Substitutions in an antibody Fv against a stress-response A/B barrel protein

The target is a stress-response A/B barrel domain-containing protein: MVEHVVLFKWKDDASAEAIEEVGRSIIALKDKVPGIIDLAYGEDFTKTRSQGFTHTLVVRMANKETVAFYDSHPEHVKVVTQIRLILDKILAMDIETPRHLPN

The starting design is an antibody Fv: VH: QVQLVQSGAEVKKPGASVKVSCKASGYTFTKNIIHWVRQAPGQGLEWMGYIFPEDGVTKYAQNFQDRVTMTRDTSISTAYMELSRLRSDDTAVYYCARTNGKDGSPALDYWGQGTTVTVSS VL: DIVMSQSPSSLSASVGDRVTITCKSSQSDPLYLYYNGKLAWYQQKPGKSPKLLIYWESSRESGVPDRFSGSGSGTDFTLTISSLQPEDFATYYCQQHFLGPTFGQGTKLEIK

Computed backbone of the complex, before any changes:
């Protein structure tokens, strides 16, 4: 199991409408990219420990091979292009949930 | 062992089309993206596009978008690249290569042997 | 959009030498820096297909000798051969994956 975690800070001059549009595009990836088990995206509500990041994306995928597929998928690439237009900072990590497979 | 075996060399005239095949073996064909990369004589590597064999979805490099078509036949584990309206500067070796997927990497771990396409009058 | 510039374009060295090839991105925007970690290095011998050496900037592909290593910082990446062997005569390419693969122009390594 892989958790793909991304933190965003949008440009100061990005409009609320542009930020919301990008958010809708990110959320829609769940239905457009095969292999996404679950997807969550939202604004940080505590705001004091975020180091300037304002929004978070978490994507759950089956394995590391699915991450490569997701990353290269044309629908994901379209959303990355939209993100790039308004993005100030990004931080991303991929973690593998430890699994024991008794056999 | 993973193999990508390409169709043989082609000689074409300007204005014609060429279709190169890439037959995969040694893995589940629908699991990995197939890229097409060309190399003109004495030149570097130029990415042309990719196809995802599971659903047939493609992405093309902008300078090929009007002339290239990438397809696949999953029943025979084969990808195809067709380039139309050929010009003399399309003379190159054409490679297929697959996405690694290892550790989430999109790097190209296995390459076909290459197909020489010569465009001359 | 993004240009990967390799240096040097060609290099002559002796067996046993330590060789360093560099690859530099033309862009430094935040999203590009995220994707720079997806950098790969390839070896291509005359008349042969490219061979993957390094993926994820520094991970060695299976069967690649220990003398090959990759590293990077920001927009600057290096491929190092710690002790050059006669079979390392080849052209080397870096590749990034931001919005699709982009290759560097290549570095030709000649053995004296």
């Amino acid at each position: 199991m892989v958790e793909h975690v991304v933190l965003f800070k949008w440009k100061d001059d990005a409009s609320a409408e542009a930020i919301e549009e990008v958010g809708r595009s990110i959320i829609a990836l769940k239905d457009k990219v095969p292999g996404i088990i679950d997807l969550a995206y939202g604004e940080d509500f505590t705001k004091t420990r975020s180091q300037g990041f304002t929004h978070t994306l978490v994507v759950r995928m089956a394995n590391k091979e699915t991450v490569a597929f997701y990353d290269s998928h044309p629908e994901h690439v379209k959303v990355v292009t939209q993100i790039r237009l308004i993005l100030d900072k990004i931080l991303a990590m991929d973690i593998e949930t430890p699994r024991h497979l008794p056999n | 062992q993973v193999q990508l075996v390409q169709s043989g060399a082609e000689v074409k005239k300007p204005g014609a089309s060429v279709k190169v095949s890439c037959k995969a073996s040694g893995y589940t064909f629908t699991k990995n993206i197939i890229h097409w990369v060309r190399q003109a004589p004495g030149q570097g590597l130029e990415w042309m596009g990719y196809i995802f064999p599971e659903d047939g979805v493609t992405k093309y490099a902008q300078n090929f978008q009007d002339r290239v078509t990438m397809t696949r036949d999953t029943s025979i584990s084969t990808a195809y690249m067709e380039l139309s309206r050929l010009r003399s500067d399309d003379t190159a070796v054409y490679y297929c290569a697959r996405t690694n997927g290892k550790d989430g990497s999109p790097a190209l771990d296995y390459w076909g042997q290459g197909t020489t396409v010569t465009v001359s009058s | 959009d993004i240009v990967m510039s390799q240096s040097p374009s060609s290099l002559s060295a002796s067996v046993g030498d330590r060789v360093t090839i560099t690859c530099k991105s033309s862009q430094s925007d935040p999203l590009y820096l995220y994707y720079n970690g997806k950098l790969a290095w390839y070896q291509q011998k005359p008349g042969k297909s490219p061979k993957l050496l390094i993926y994820w900037e520094s991970s060695r592909e299976s069967g690649v000798p220990d003398r090959f290593s990759g590293s990077g910082s920001g927009t600057d990446f290096t491929l190092t051969i710690s002790s050059l062997q006669p079979e390392d005569f080849a052209t080397y390419y870096c590749q990034q994956h931001f919005l699709g693969p982009t290759f560097g122009q290549g570095t030709k390594l000649e053995i004296k």

All structures and binding outcomes here are computed rather than measured. Residues are numbered sequentially along each chain, not by an antibody scheme.

The starting Fv sits mainly on target helices. In CDR-H2, heavy-chain Y50 and V57 rest against target P74, Y50 hydrogen-bonds to the target S72 backbone, and heavy-chain F52 meets target F69. In CDR-H3, heavy-chain D103 and G104 engage target K64.

In CDR-L1, light-chain D29 and K38 form salt bridges with target R84 and D71, respectively. Light-chain L31, Y35 and L99 gather around target V80, while light-chain P30 and Y34 reach the target strand residues D88 and A92.

1. The heavy-chain V57A variant, modelled in complex with the target, is seemingly a stronger binder. Alanine keeps the contact with target P74, while heavy-chain Y50 gains packing against target S72 and light-chain Y35 against target D71. Trimming the branched valine may let the surfaces settle closer. This design becomes the reference, the best so far, on which further substitutions are made.

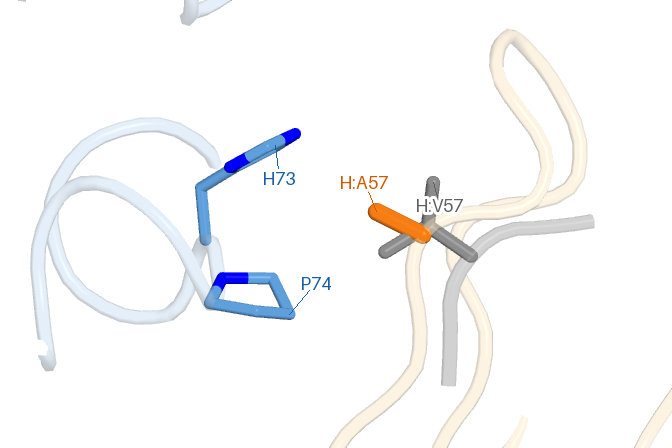
Heavy-chain V57A beside target H73 and P74, with the old side chain gray, the new one orange and target residues blue. Dashes in these pictures mark polar contacts in a single prediction; the discussion ignores those that don't recur across predictions.

2. With heavy-chain A57Y, predicted binding drops sharply. Alanine lies against target P74, but the tyrosine variant cannot be placed reliably, so its contacts are unknown. A large ring plausibly crowds a spot where alanine already outperforms valine. The reference keeps A57.

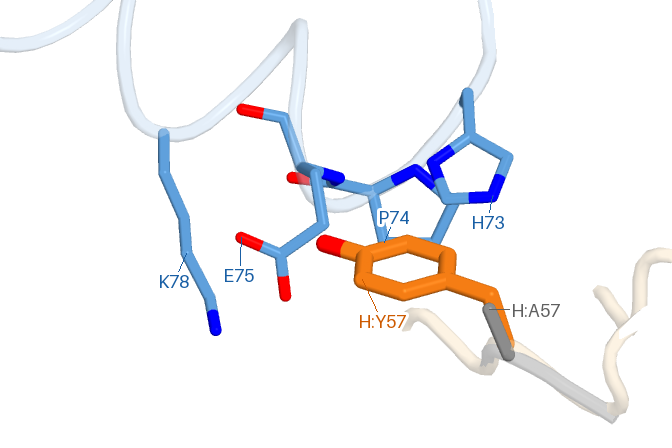
Heavy-chain A57Y, laid onto the earlier design's pose, with target H73, P74, E75 and K78.

3. Put simply, light-chain L31I is predicted to make this binder stick much less tightly. Both isomers touch target V80, R84 and L87. Elsewhere, light-chain Y35 loses its hydrogen bond and packing with target D71, although heavy-chain G104 gains a backbone hydrogen bond to target K64. Branching nearer the backbone may shift CDR-L1 in this sequence context. The reference stands.

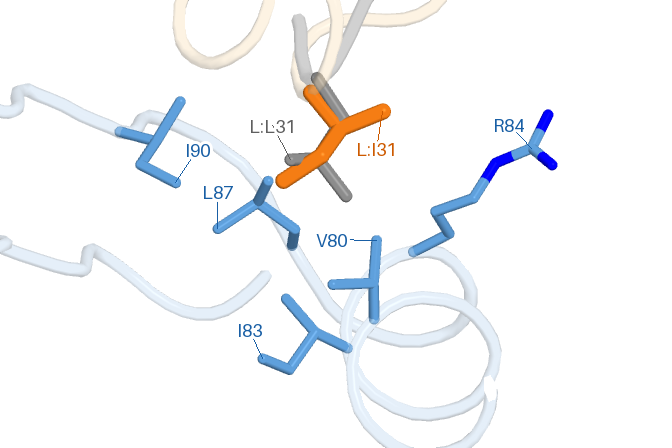
Light-chain L31I with target V80, I83, R84, L87 and I90.

4. Modelled with the target, the light-chain Y32I variant appears to bind more strongly. The tyrosine has no stable partner, whereas isoleucine lies against target R84, and light-chain Q27 gains a hydrogen bond to the same arginine. An aliphatic side chain may suit arginine's hydrocarbon stem while leaving its charged tip accessible. This design becomes the reference.

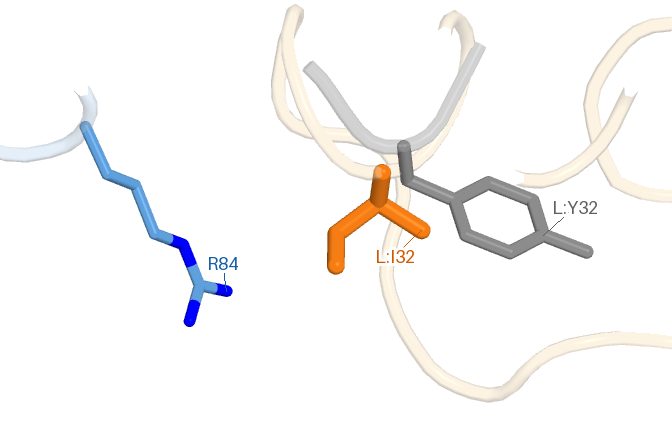
Light-chain Y32I with target R84.

5. With heavy-chain G101A/light-chain D29S, binding falls steeply in the model. Glycine only grazes the target, and alanine now meets target E65. Serine gives up the aspartate's salt bridge and packing with target R84, which light-chain I32 also releases. Heavy-chain F52 trades target S72 and P74 for P34. The lost charge pair is a plausible cause, but the two substitutions cannot be separated. Neither is kept.

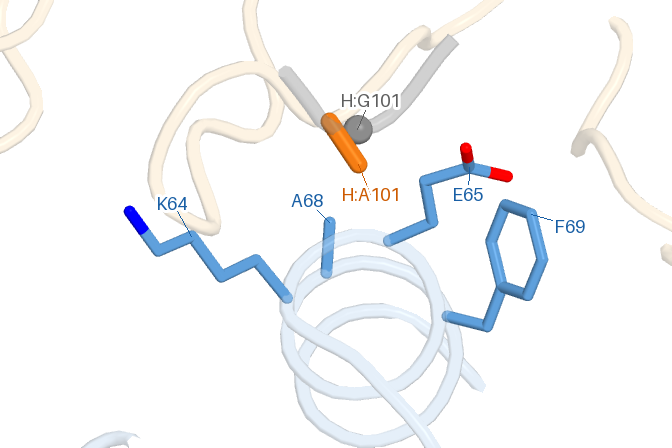
Heavy-chain G101A with target K64, E65, A68 and F69.

6. Heavy-chain E54H is expected to make the Fv stick less tightly. Glutamate makes no lasting contact, while histidine reaches P34 in a target loop. That added contact does not explain the decline. The reference keeps E54.

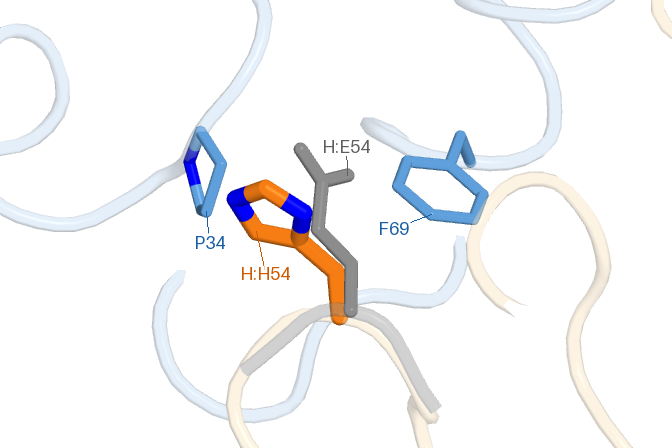
Heavy-chain E54H with target P34 and F69.

7. The heavy-chain G101M/light-chain H97S variant is, as modelled, a much weaker binder. Methionine lies across target E65, A68 and F69, which glycine hardly reaches, but serine loses the histidine's hydrogen bond to target S72. Light-chain L31 also leaves target V80, and light-chain I32 leaves target R84. Extra bulk in CDR-H3 might displace the light chain, though either substitution could be responsible. Both are dropped.

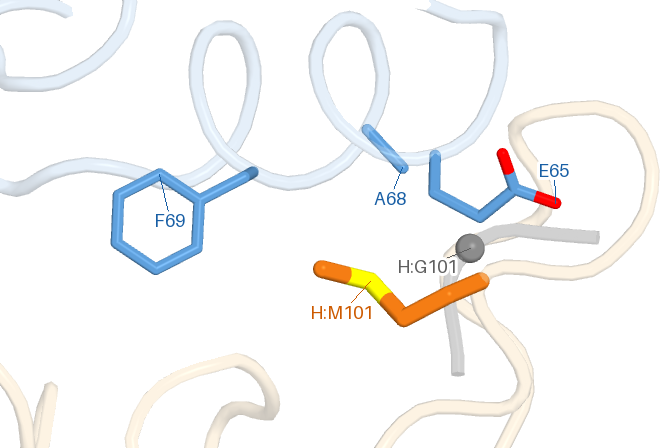
Heavy-chain G101M with target E65, A68 and F69.

8. With light-chain E57I, computed binding rises. Neither residue makes a persistent target contact from this CDR-L2 position, so the contacts offer no explanation. An indirect effect on loop shape or charge is possible. This design becomes the reference.

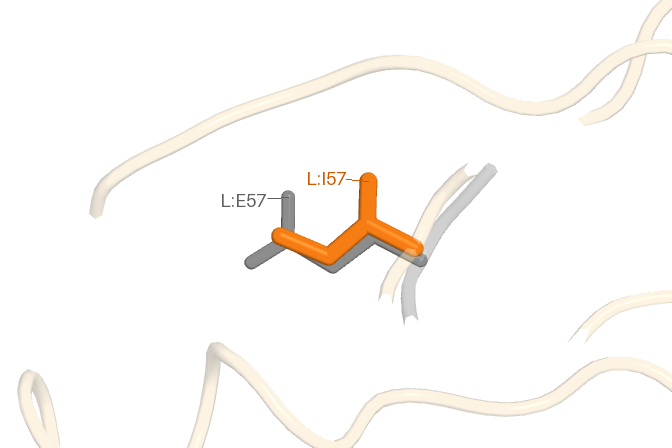
Light-chain E57I, with no target residue close enough to draw.

9. Put simply, light-chain L31I/L99P is predicted to tighten binding. Isoleucine retains target V80, R84 and L87. At position 99 in CDR-L3, leucine meets target V77 and V80, whereas proline only brushes V77. Light-chain F98 moves from target R84 to V80, and light-chain D29 gains packing against R84. Since L31I alone fares poorly in design 3, proline may reshape its surroundings, but the reference has also changed since then. The pair enters the reference together.

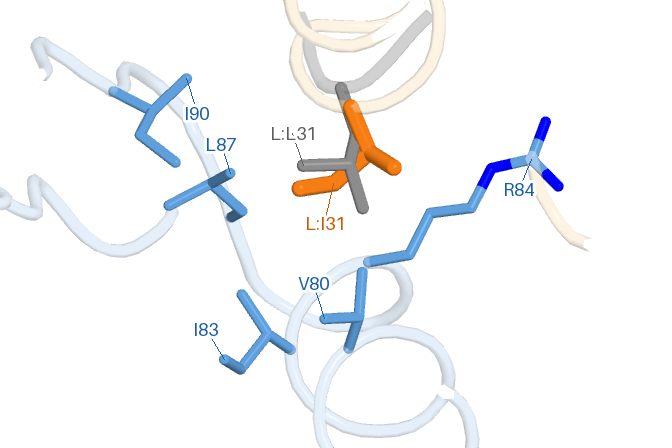
Light-chain L31I with target V80, I83, R84, L87 and I90.

10. In the modelled complex, the light-chain D29W variant seems a far weaker binder. Tryptophan still touches target R84 but cannot replace the salt bridge, and light-chain Q27 and I32 both lose their hold on that arginine. A small acidic group seems to suit this site better than a broad aromatic surface. D29 stays.

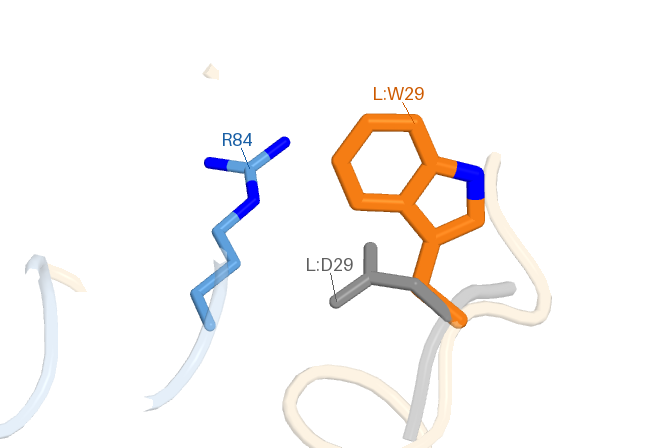
Light-chain D29W with target R84.

11. With light-chain Y34H, predicted binding holds about steady. Tyrosine covers target I90 and A92, while histidine keeps only I90. The contact with A92 therefore seems to matter little. The reference retains Y34.

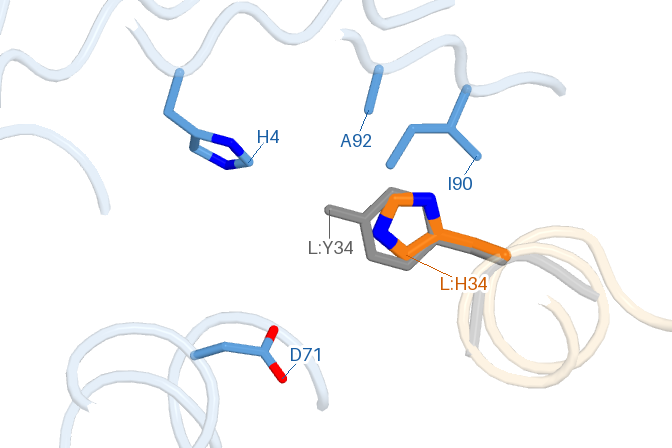
Light-chain Y34H with target H4, D71, I90 and A92.

12. Heavy-chain K31N is expected to leave the Fv sticking much as before. Both side chains only skim target F69, so the positive charge at this CDR-H1 position probably contributes little. The substitution is not carried forward.

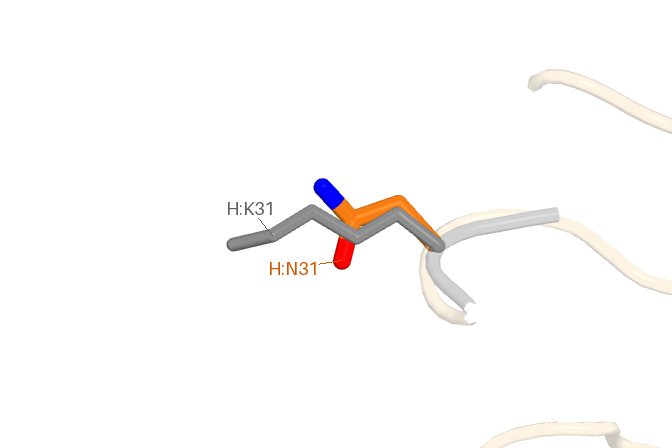
Heavy-chain K31N, with no target residue close enough to draw.

13. The light-chain I32Y variant, modelled with the target, appears to bind far more weakly. The restored tyrosine scarcely reaches target R84, where isoleucine makes steady contact, and light-chain Q27 loses its hydrogen bond there. Heavy-chain F52 also leaves target S72 and P74. This mirrors design 4 and supports isoleucine in a second background. I32 stays.

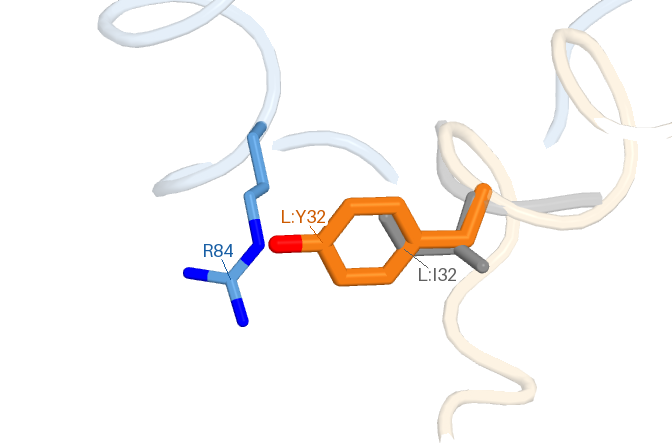
Light-chain I32Y with target R84.

14. With light-chain Y35R, modelled binding drops sharply. Tyrosine hydrogen-bonds to target D71 and lies against both D71 and V80. Arginine might look like a natural partner for aspartate, but the variant has no dependable placement. The ring and hydroxyl probably provide a fit that charge alone cannot. Y35 remains.

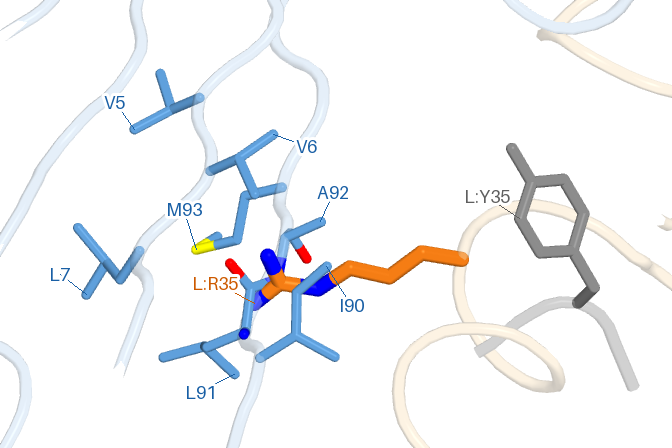
Light-chain Y35R, laid onto the earlier design's pose, with target V5, V6, L7, I90, L91, A92 and M93.

15. Put simply, light-chain H97R leaves predicted binding about where it was. Histidine has no consistent contact in the current reference. Arginine forms a salt bridge with target D71 and both touches and hydrogen-bonds to target S72. The cost of desolvating and ordering a long charged side chain may cancel these gains. The reference keeps H97.

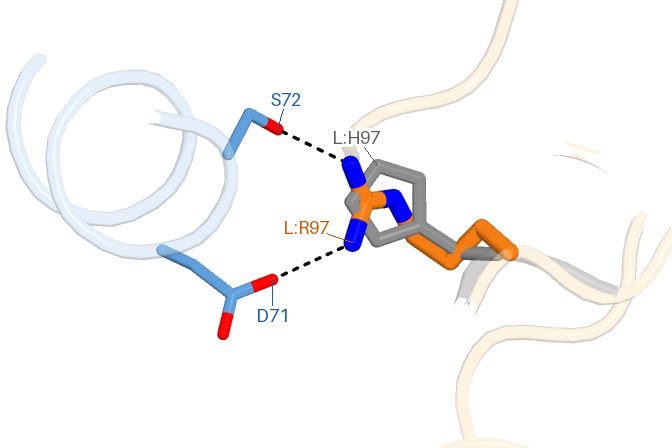
Light-chain H97R with target D71 and S72.

16. The heavy-chain G104D variant is modelled as a much weaker binder. Glycine lightly brushes target K64 and A68, and aspartate presses against A68. Heavy-chain I33 shifts from target F69 to S72, while heavy-chain F52 exchanges target S72 and P74 for P34. A side chain here may push the heavy chain out of position. G104 stays.

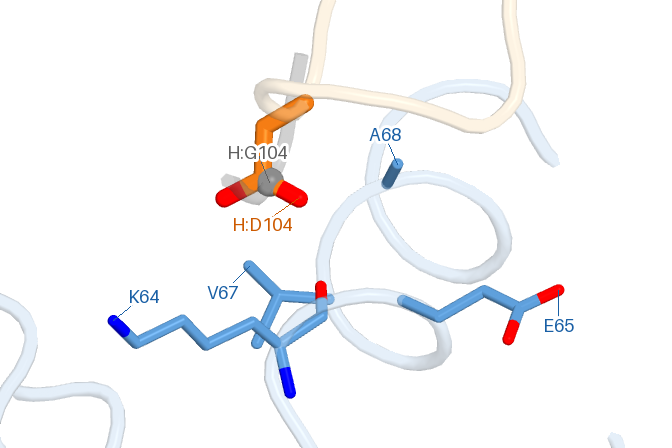
Heavy-chain G104D with target K64, E65, V67 and A68.

17. With heavy-chain G104L, computed binding falls steeply. Leucine makes fuller contact with target K64 than glycine does, but heavy-chain F52 again loses target S72 and P74, and light-chain P30 loses target L87. Charged and hydrophobic replacements both fare poorly, suggesting a need for glycine's small size or backbone freedom. The reference is unchanged.

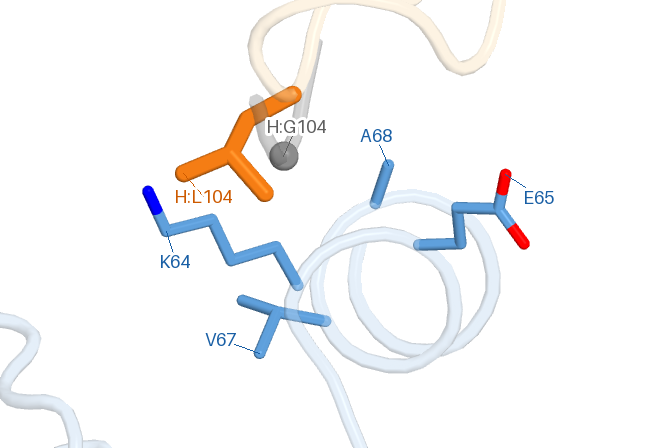
Heavy-chain G104L with target K64, E65, V67 and A68.

The best overall is design 9, which carries heavy-chain V57A and light-chain L31I/Y32I/E57I/L99P. It is predicted to bind far better than the start, with a confidently modelled interface.

Its sequence is: VH: QVQLVQSGAEVKKPGASVKVSCKASGYTFTKNIIHWVRQAPGQGLEWMGYIFPEDGATKYAQNFQDRVTMTRDTSISTAYMELSRLRSDDTAVYYCARTNGKDGSPALDYWGQGTTVTVSS VL: DIVMSQSPSSLSASVGDRVTITCKSSQSDPIILYYNGKLAWYQQKPGKSPKLLIYWISSRESGVPDRFSGSGSGTDFTLTISSLQPEDFATYYCQQHFPGPTFGQGTKLEIK

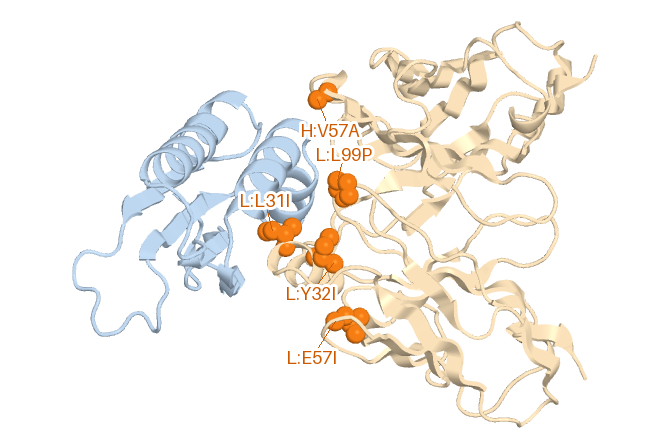
The whole final complex, with the target pale blue, the binder pale orange and side chains that differ from the start as orange spheres.

The predictions favor a binder that surrounds target R84 with an acid at light-chain 29, an aliphatic isoleucine at light-chain 32 and a hydrogen bond from light-chain Q27. They also favor tyrosine at light-chain 35, spanning target D71 and V80. Hydrophobic light-chain I31 and F98 help cover V80, though I31 is favored only in a design that also carries P99. Isoleucine at light-chain 57 helps without an evident contact.

On the heavy chain, the predictions favor a small residue at 57 against target P74, glycine at 104, and an aromatic F52 that stays seated on target S72 and P74. Keeping glycine at heavy-chain 101 is prudent, although its replacements are tested only in pairs. The changes to avoid are added bulk at heavy-chain 57 or 104, loss of the acid at light-chain 29, tyrosine at light-chain 32 and arginine at light-chain 35. Judge any new contact by what it displaces elsewhere in the modelled interface.